# Designing a Minibinder Against Ribosomal Protein bS16

Our target was bS16, a protein of the small subunit of the bacterial ribosome. The site was a largely helical patch where positively charged side chains lay beside a hydrophobic loop.

The target sequence: MAAKIRLQRHGSKKRPFYFIVVADARSPRDGKFIQKLGTYNPLTIPATIELDRQKALEWLNKGATPTDTVRRILSFKGVLYLKHLLRGVKLGLFDEAAAMQKFTAWSAEHDEQIKKRTAKAIEERKAKRRVASAAPRRAAAPREESAPNATAEGNSE

The starting minibinder, 81 residues long: SVEEMKEVVKEMIELVKEFKKRLVAFLKEAIKEIEKYEKNGGSEEDDKEGIRWLVGMFMEYRKQKKEEFKKLLKKLKKLLN

Predicted complex (target, then binder):
Amino acid sequence: MAAKIRLQRHGSKKRPFYFIVVADARSPRDGKFIQKLGTYNPLTIPATIELDRQKALEWLNKGATPTDTVRRILSFKGVLYLKHLLRGVKLGLFDEAAAMQKFTAWSAEHDEQIKKRTAKAIEERKAKRRVASAAPRRAAAPREESAPNATAEGNSE
Amino acid sequence: SVEEMKEVVKEMIELVKEFKKRLVAFLKEAIKEIEKYEKNGGSEEDDKEGIRWLVGMFMEYRKQKKEEFKKLLKKLKKLLN
């Protein structure tokens, strides 16, 4: 079986909402799936990702292939980092306790960076509202600052 | 004391044995990753990222074991005084 991890579109035409699913590669994109791993709501600020990390990791280890967008979500939630850490444990380069310590440190630093970027975006938005021009250049699409897919940051660790 | 020196050398022997074991395991895994990358035509960024993580983790392990060995050598040198 060639399993893929992909987004399944739900919601309405102008209000997208996604399930993160494992499905047979031959199945229609929005058809039957094997297992739901979580959800992705791009419309919230910041974008909301709910993900069962352990199940996602299990499927990756079985050879399931994520799409590019799902890969970025997995990287942002730390699943790809955890996968590499557990490989290090298998090779005996450090034990499982050390691997979990590394992951916990990464998670704490990652959460702090998200908090800082979110708070900065809120303050910049307040400041621009007070200057109050109708200029669309206020970056009214804060995708860059919310980093909902976190694709570039996940690759640099 | 002679007994302390013997214990330090035994510790160094065990460190080298463990390092060699992990080096061989790393090399075997690295070959598998390179063959996987080659099979995919050298175009899969995920395969290349796997190789980078593997090498990085081993380089950090190597650095740690090198420092442990140096500390044991210094301890042995002090016992010879």
């Amino acid at each position: 079986m060639a399993a893929k991890i992909r987004l399944q579109r739900h919601g309405s035409k102008k209000r997208p909402f996604y399930f993160i699913v494992v499905a047979d590669a031959r199945s229609p994109r929005d058809g039957k799936f094997i297992q739901k791993l979580g959800t992705y709501n791009p419309l919230t600020i910041p974008a909301t990702i709910e993900l069962d990390r352990q199940k996602a990791l299990e499927w990756l280890n079985k050879g399931a292939t994520p799409t590019d967008t799902v890969r970025r979500i997995l990287s942002f939630k730390g699943v790809l980092y955890l996968k590499h850490l557990l490989r290090g444990v298998k090779l005996g380069l450090f034990d499982e306790a050390a691997a979990m310590q590394k992951f916990t440190a990464w998670s704490a630093e990652h959460d702090e960076q998200i908090k800082k970027r979110t708070a900065k975006a809120i303050e910049e938005r307040k400041a621009k509202r007070r200057v109050a021009s109708a200029a669309p250049r206020r970056a009214a699409a804060p995708r860059e600052e919310s980093a909902p897919n976190a694709t570039a940051e996940g690759n640099s660790e | 004391s002679v007994e302390e020196m013997k214990e330090v050398v035994k510790e160094m022997i065990e460190l080298v044995k463990e390092f060699k074991k992990r080096l061989v395991a790393f090399l075997k895994e690295a070959i598998k990753e390179i063959e996987k990358y080659e099979k995919n035509g050298g175009s899969e960024e995920d395969d290349k990222e796997g190789i980078r993580w593997l090498v990085g983790m081993f380089m950090e392990y190597r650095k740690q074991k090198k420092e442990e060995f140096k500390k044991l050598l210094k301890k042995l040198k002090k016992l010879l005084n």

Every structure and outcome I describe was predicted by computer, and none was measured in an experiment.

Two binder helices faced the site. From helix 1, R22 reached target G92, while E29 and E33 paired with target R87. From helix 2, D46 paired with target R71, W53 lay against target Y81 and H84, M57 met target H84, G88 and F94, and F58 and Y61 shared target L93. A script chose the substitutions, and each mutant was compared with the best design so far, which I call the baseline.

## 1. D46E

We began on binder helix 2, where D46 rested against target R71 and formed a salt bridge with it. Predicted binding after D46E was essentially unchanged. Glutamate kept both interactions, so the extra methylene apparently fitted without adding anything useful. The starting design remained the baseline.

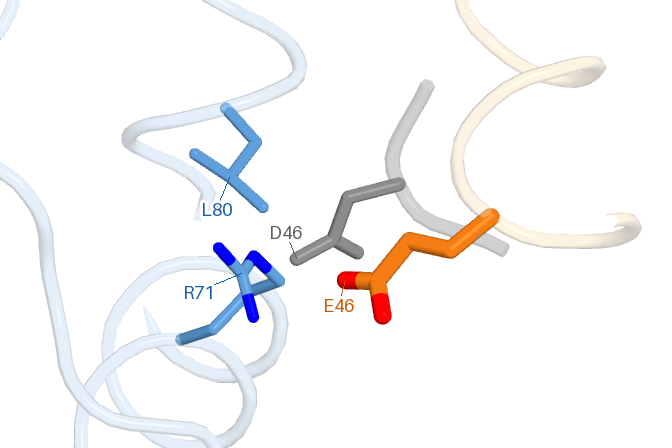
Binder D46E near target R71 and L80, with the old binder laid onto the new pose, the old side chain gray, the new one orange and target residues blue. In every panel, a dashed line is a polar contact in that particular model; the discussion ignores those that don't recur across predictions.

## 2. Y61E

Farther along helix 2, Y61E replaced a tyrosine that lay against target L93. This mutant's predicted binding fell far short of the baseline's, and the binder could no longer be placed reliably on the target. A charged carboxylate was probably a poor substitute for a broad ring beside leucine.

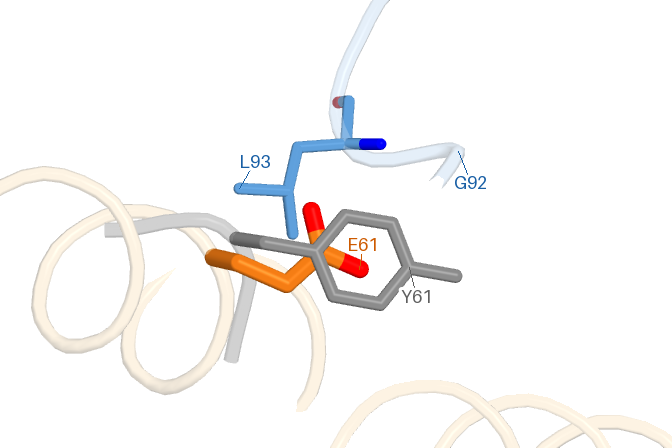
Binder Y61E beside target G92 and L93.

## 3. Y61M

Y61M exchanged that same ring, the partner of target L93, for methionine. Under this substitution, the computed affinity moved sharply downward, and no trustworthy pose emerged. Hydrophobic character alone seemed insufficient, perhaps because a flexible chain could not reproduce the ring's flat, rigid surface.

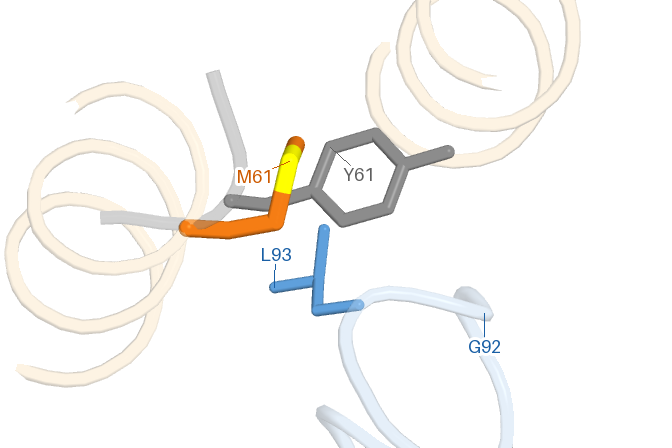
Binder Y61M with target G92 and L93.

## 4. E29P

On binder helix 1, E29P replaced a glutamate that formed a salt bridge with target R87 and touched L91. Given this substitution, predicted binding dropped steeply. The binder's position became uncertain. Proline removed the charge, but it also lacks the amide hydrogen that a helix needs, so I suspected damage to the backbone.

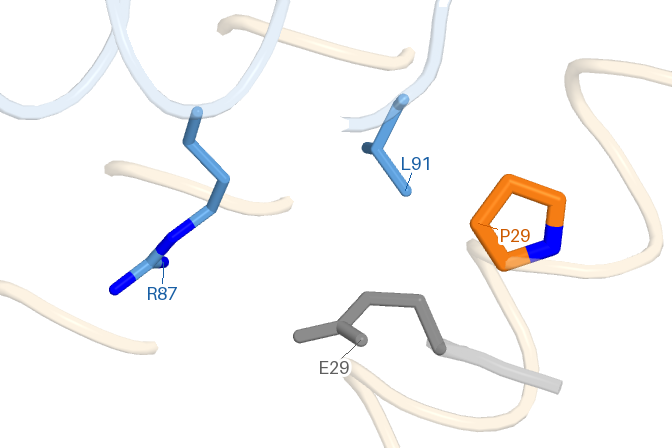
Binder E29P near target R87 and L91.

## 5. E29S+E49Q

Here serine replaced binder E29, the neighbor of target R87 and L91, while glutamine replaced E49, which had no consistent target contact from helix 2. My reading of the prediction was that E29S+E49Q left binding about the same.

S29 lost the salt bridge but still touched target L91, Q49 found no regular partner, and binder M57 gained contact with target L85. The charge at position 29 thus looked dispensable here, which supported the backbone explanation for proline. Neither substitution was kept.

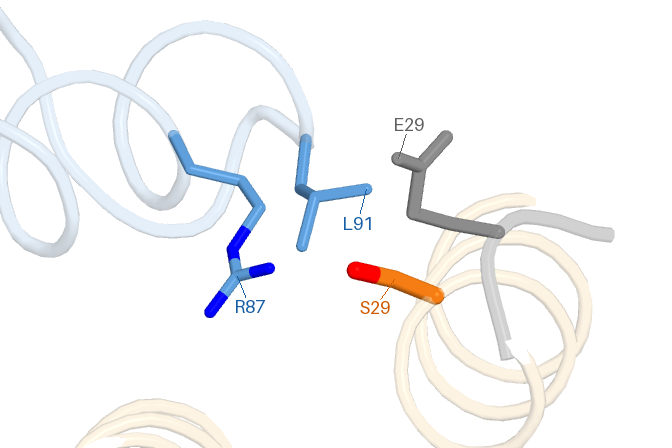
Binder E29S with target R87 and L91.

## 6. L54F+Y61V

Both substitutions fell on binder helix 2, where L54 only grazed target R87 and L91, and Y61 leaned on L93. The prediction marked L54F+Y61V as strongly affinity-lowering, with no dependable bound arrangement. Valine is small and a poor helix former, and phenylalanine may have crowded its neighbors, but I could not separate their effects.

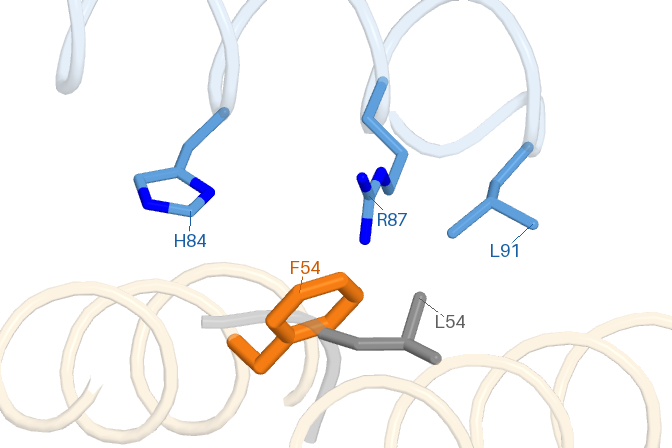
Binder L54F among target H84, R87 and L91.

## 7. G50E

G50E added a side chain on binder helix 2, where glycine had only brushed target H84 and R87. Computed binding after the substitution was about unchanged, although E50 formed salt bridges with target K83 and R87. In this setting, the cost of stripping water from the charges may have offset their attraction. We stayed with the starting design.

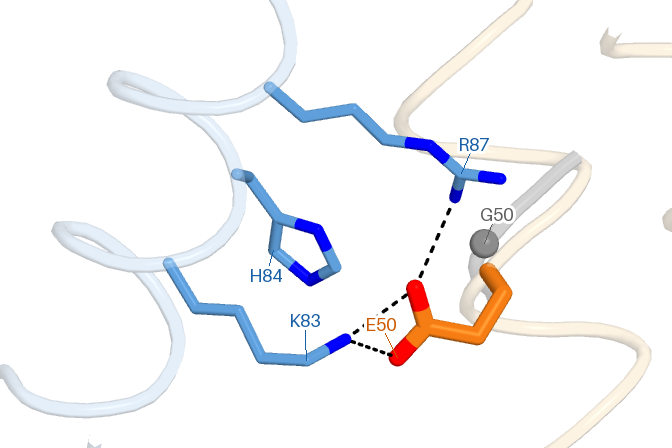
Binder G50E with target K83, H84 and R87.

## 8. Y61L

Y61L put leucine in place of the binder tyrosine that met target L93. In the prediction, this mutant underperformed the baseline by a wide margin and had no convincing pose. Leucine is hydrophobic and comfortable in helices, so the result pointed toward something particular to tyrosine, perhaps its reach or aromatic shape.

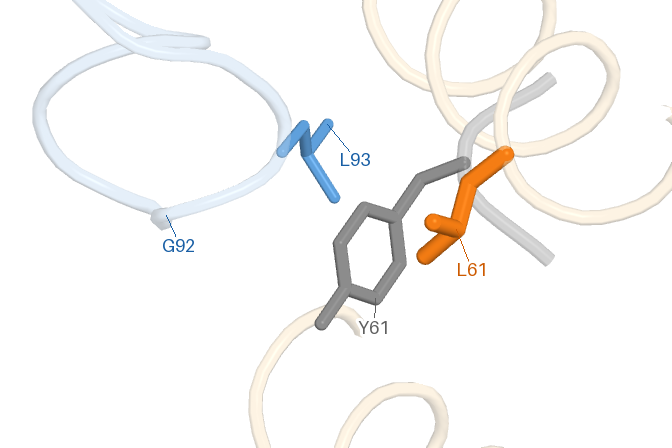
Binder Y61L beside target G92 and L93.

## 9. R22E+E49P

Binder R22, on helix 1, touched target G92 and hydrogen-bonded to its backbone, whereas E49, on helix 2, had no lasting target partner. Under R22E+E49P, predicted affinity moved far downward, and the pose was unresolved. Either substitution could have contributed: a carboxylate cannot donate arginine's hydrogen bond, and proline could have distorted helix 2.

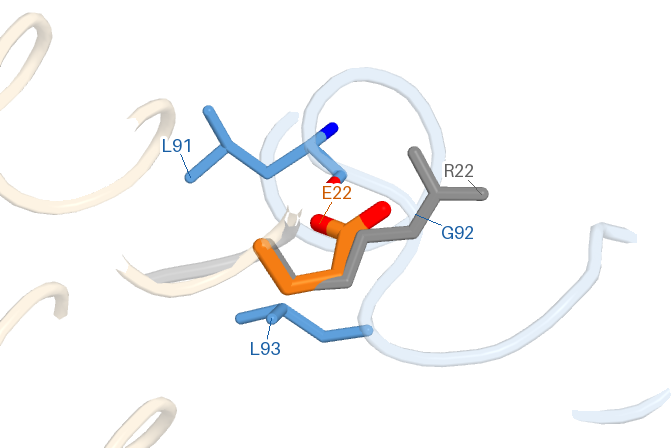
Binder R22E near target L91, G92 and L93, with the mutant laid onto the earlier design's pose.

## 10. R22E

R22E then came alone, replacing the binder arginine that reached the backbone of target G92. Predicted binding dropped, and again the binder had no reliable placement. A backbone carbonyl needs a donor, so losing that hydrogen bond was a plausible cause. The decline was smaller than with R22E+E49P, suggesting that proline had done additional harm.

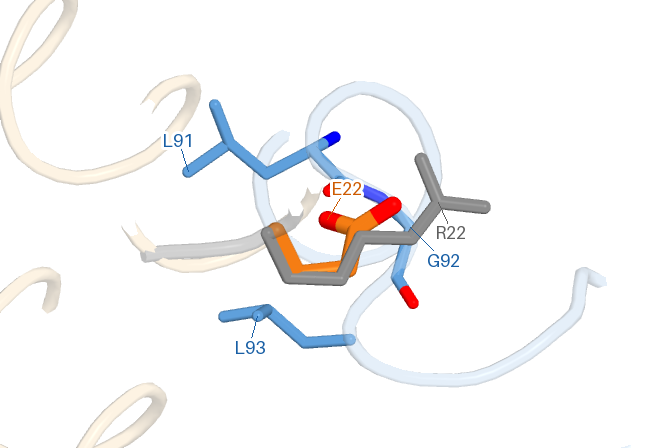
The single mutant R22E laid onto the earlier design's pose, beside target L91, G92 and L93.

## 11. D46I+E49Q

This mutant neutralized two acids on binder helix 2: D46, which paired with target R71, and E49, which had no persistent contact. From the prediction, my guess was that D46I+E49Q left binding much as it had been.

I46 lay against target R71 and L80, while Q49 remained unengaged. Binder E44 took up a salt bridge with target R71, and binder W53 reached target L80. These contacts may have compensated for the lost aspartate. The baseline did not change.

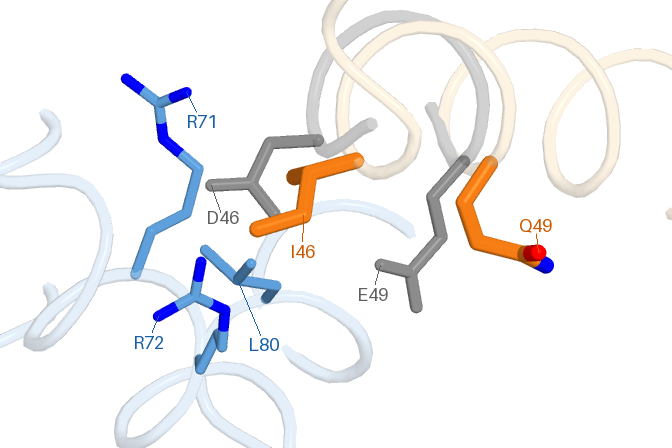
Binder D46I+E49Q near target R71, R72 and L80, with the old binder laid onto the new pose.

## 12. L54A

L54A shortened the helix 2 leucine that made only glancing contact with target R87 and L91. The mutant was predicted to be strongly affinity-lowering, and no clear pose remained. Those faint contacts did not explain so large a loss. Leucine may have supported the binder's own packing or held neighboring interface residues in place.

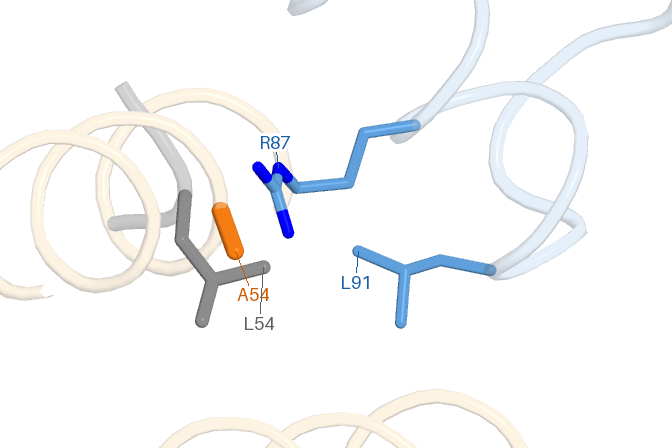
Binder L54A near target R87 and L91.

## 13. D46Y

D46Y put tyrosine on binder helix 2 in place of the aspartate that paired with target R71. Predicted binding after this substitution improved greatly, and the mutant became the baseline.

Y46 nestled against target L60, P66 and R71. Meanwhile, binder E45 came against target R71, and binder E49 formed a salt bridge with it. I inferred that the ring reached a hydrophobic patch that aspartate, glutamate and isoleucine had not, while a neighboring acid took over the charge pairing.

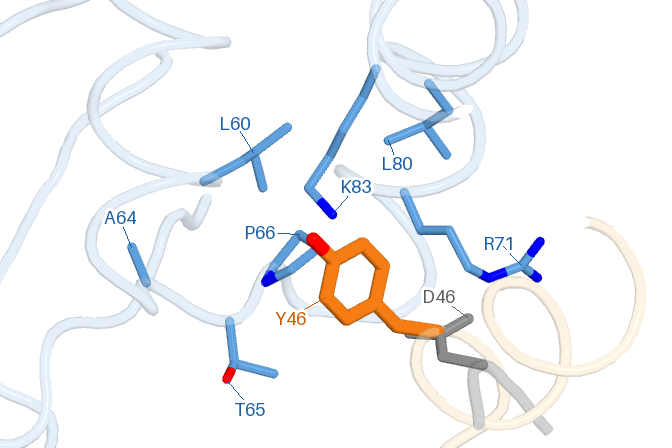
Binder D46Y with target residues including L60, P66, R71 and L80.

## 14. M57Q+Y61L

With Y46 carried forward, M57Q+Y61L altered two helix 2 residues: M57, which contacted target H84, G88 and F94, and Y61, which contacted L93. This mutant's computed binding lagged far behind the baseline's.

Q57 touched target L93 instead, and L61 scarcely reached it. Binder W53 lost target Y81, and binder F58 lost target L93. Binder E44 and Y46 gained target T65 and L80, respectively, but binder K32 came near the like charge of target K90. The hydrophobic face seemed to have loosened. Since Y61L alone had already been costly, the share due to M57Q remained unclear.

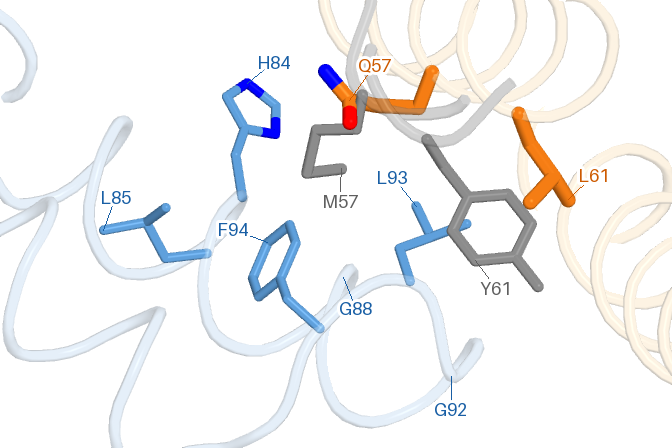
Binder M57Q+Y61L with target residues including H84, G88, L93 and F94.

## 15. E33D+G50E

In the baseline, binder E33 on helix 1 lay against target R87 and formed a salt bridge with it, while G50 on helix 2 made a backbone hydrogen bond to the same arginine. Under E33D+G50E, predicted affinity moved upward, and both substitutions joined Y46 in the baseline.

D33 kept the salt bridge. E50 paired with target K83 and R87 and hydrogen-bonded to H84. Binder K36 met target G63 and hydrogen-bonded to its backbone, binder N40 hydrogen-bonded to target T65, and binder E29 lost its packing against target R87. The wider polar network probably helped. However, G50E alone had made little difference in the starting design, so the gain could have depended on D33, Y46 or both.

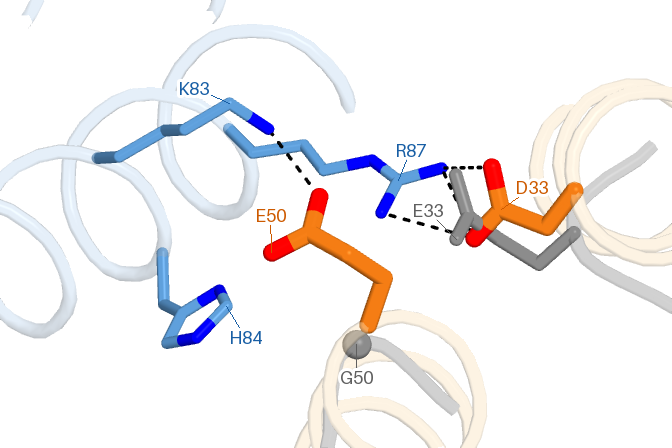
Binder E33D+G50E with target K83, H84 and R87.

## 16. R22I+F58L

R22I+F58L replaced the helix 1 arginine that hydrogen-bonded to target G92 and the helix 2 phenylalanine that rested on target L93. Given this pair, modelled binding dropped, and neither substitution was kept.

I22 only skimmed target L91, G92 and L93, and L58 held no consistent contact. Binder F26 gained target L91 and L93, and binder M57 traded target H84 for L93. Binder E29 and L54 lost their packing against target L91 and R87, respectively. This rearrangement apparently failed to replace the hydrogen bond and the ring, though I could not assign the loss to either substitution.

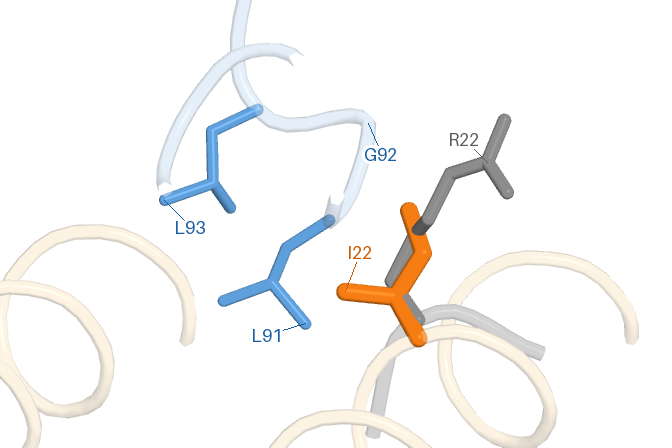
Binder R22I near target L91, G92 and L93.

## The final design and what the predictions favored

The best design was E33D+D46Y+G50E. Its predicted binding was far better than that of the starting design, and its interface was modelled with confidence.

The final sequence: SVEEMKEVVKEMIELVKEFKKRLVAFLKEAIKDIEKYEKNGGSEEYDKEEIRWLVGMFMEYRKQKKEEFKKLLKKLKKLLN

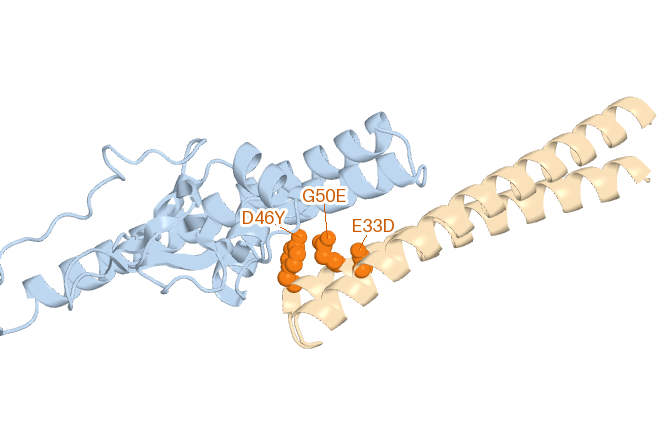
The whole final complex, with the target pale blue, the binder pale orange and the side chains changed by E33D+D46Y+G50E as orange spheres.

So what did this target want from a binder? The predictions favored a tyrosine toward each end of the contact face of helix 2: Y46 against target L60, P66 and R71, and Y61 against target L93. Between them ran the binder's bulky hydrophobic residues W53, L54, M57 and F58, although only L54 was tested alone.

Around that face, the favored design placed acids at binder positions 29, 33 and 50 near target R87, with E50 also reaching K83 and H84. It kept a long hydrogen-bond donor, binder R22, for the backbone of target G92. Adding or removing a salt bridge did not by itself reliably shift predicted binding.

The predictions argued against putting proline in either helix, reversing the charge of binder R22, shrinking L54 to alanine, or trading the ring of Y61 for an acidic or aliphatic side chain.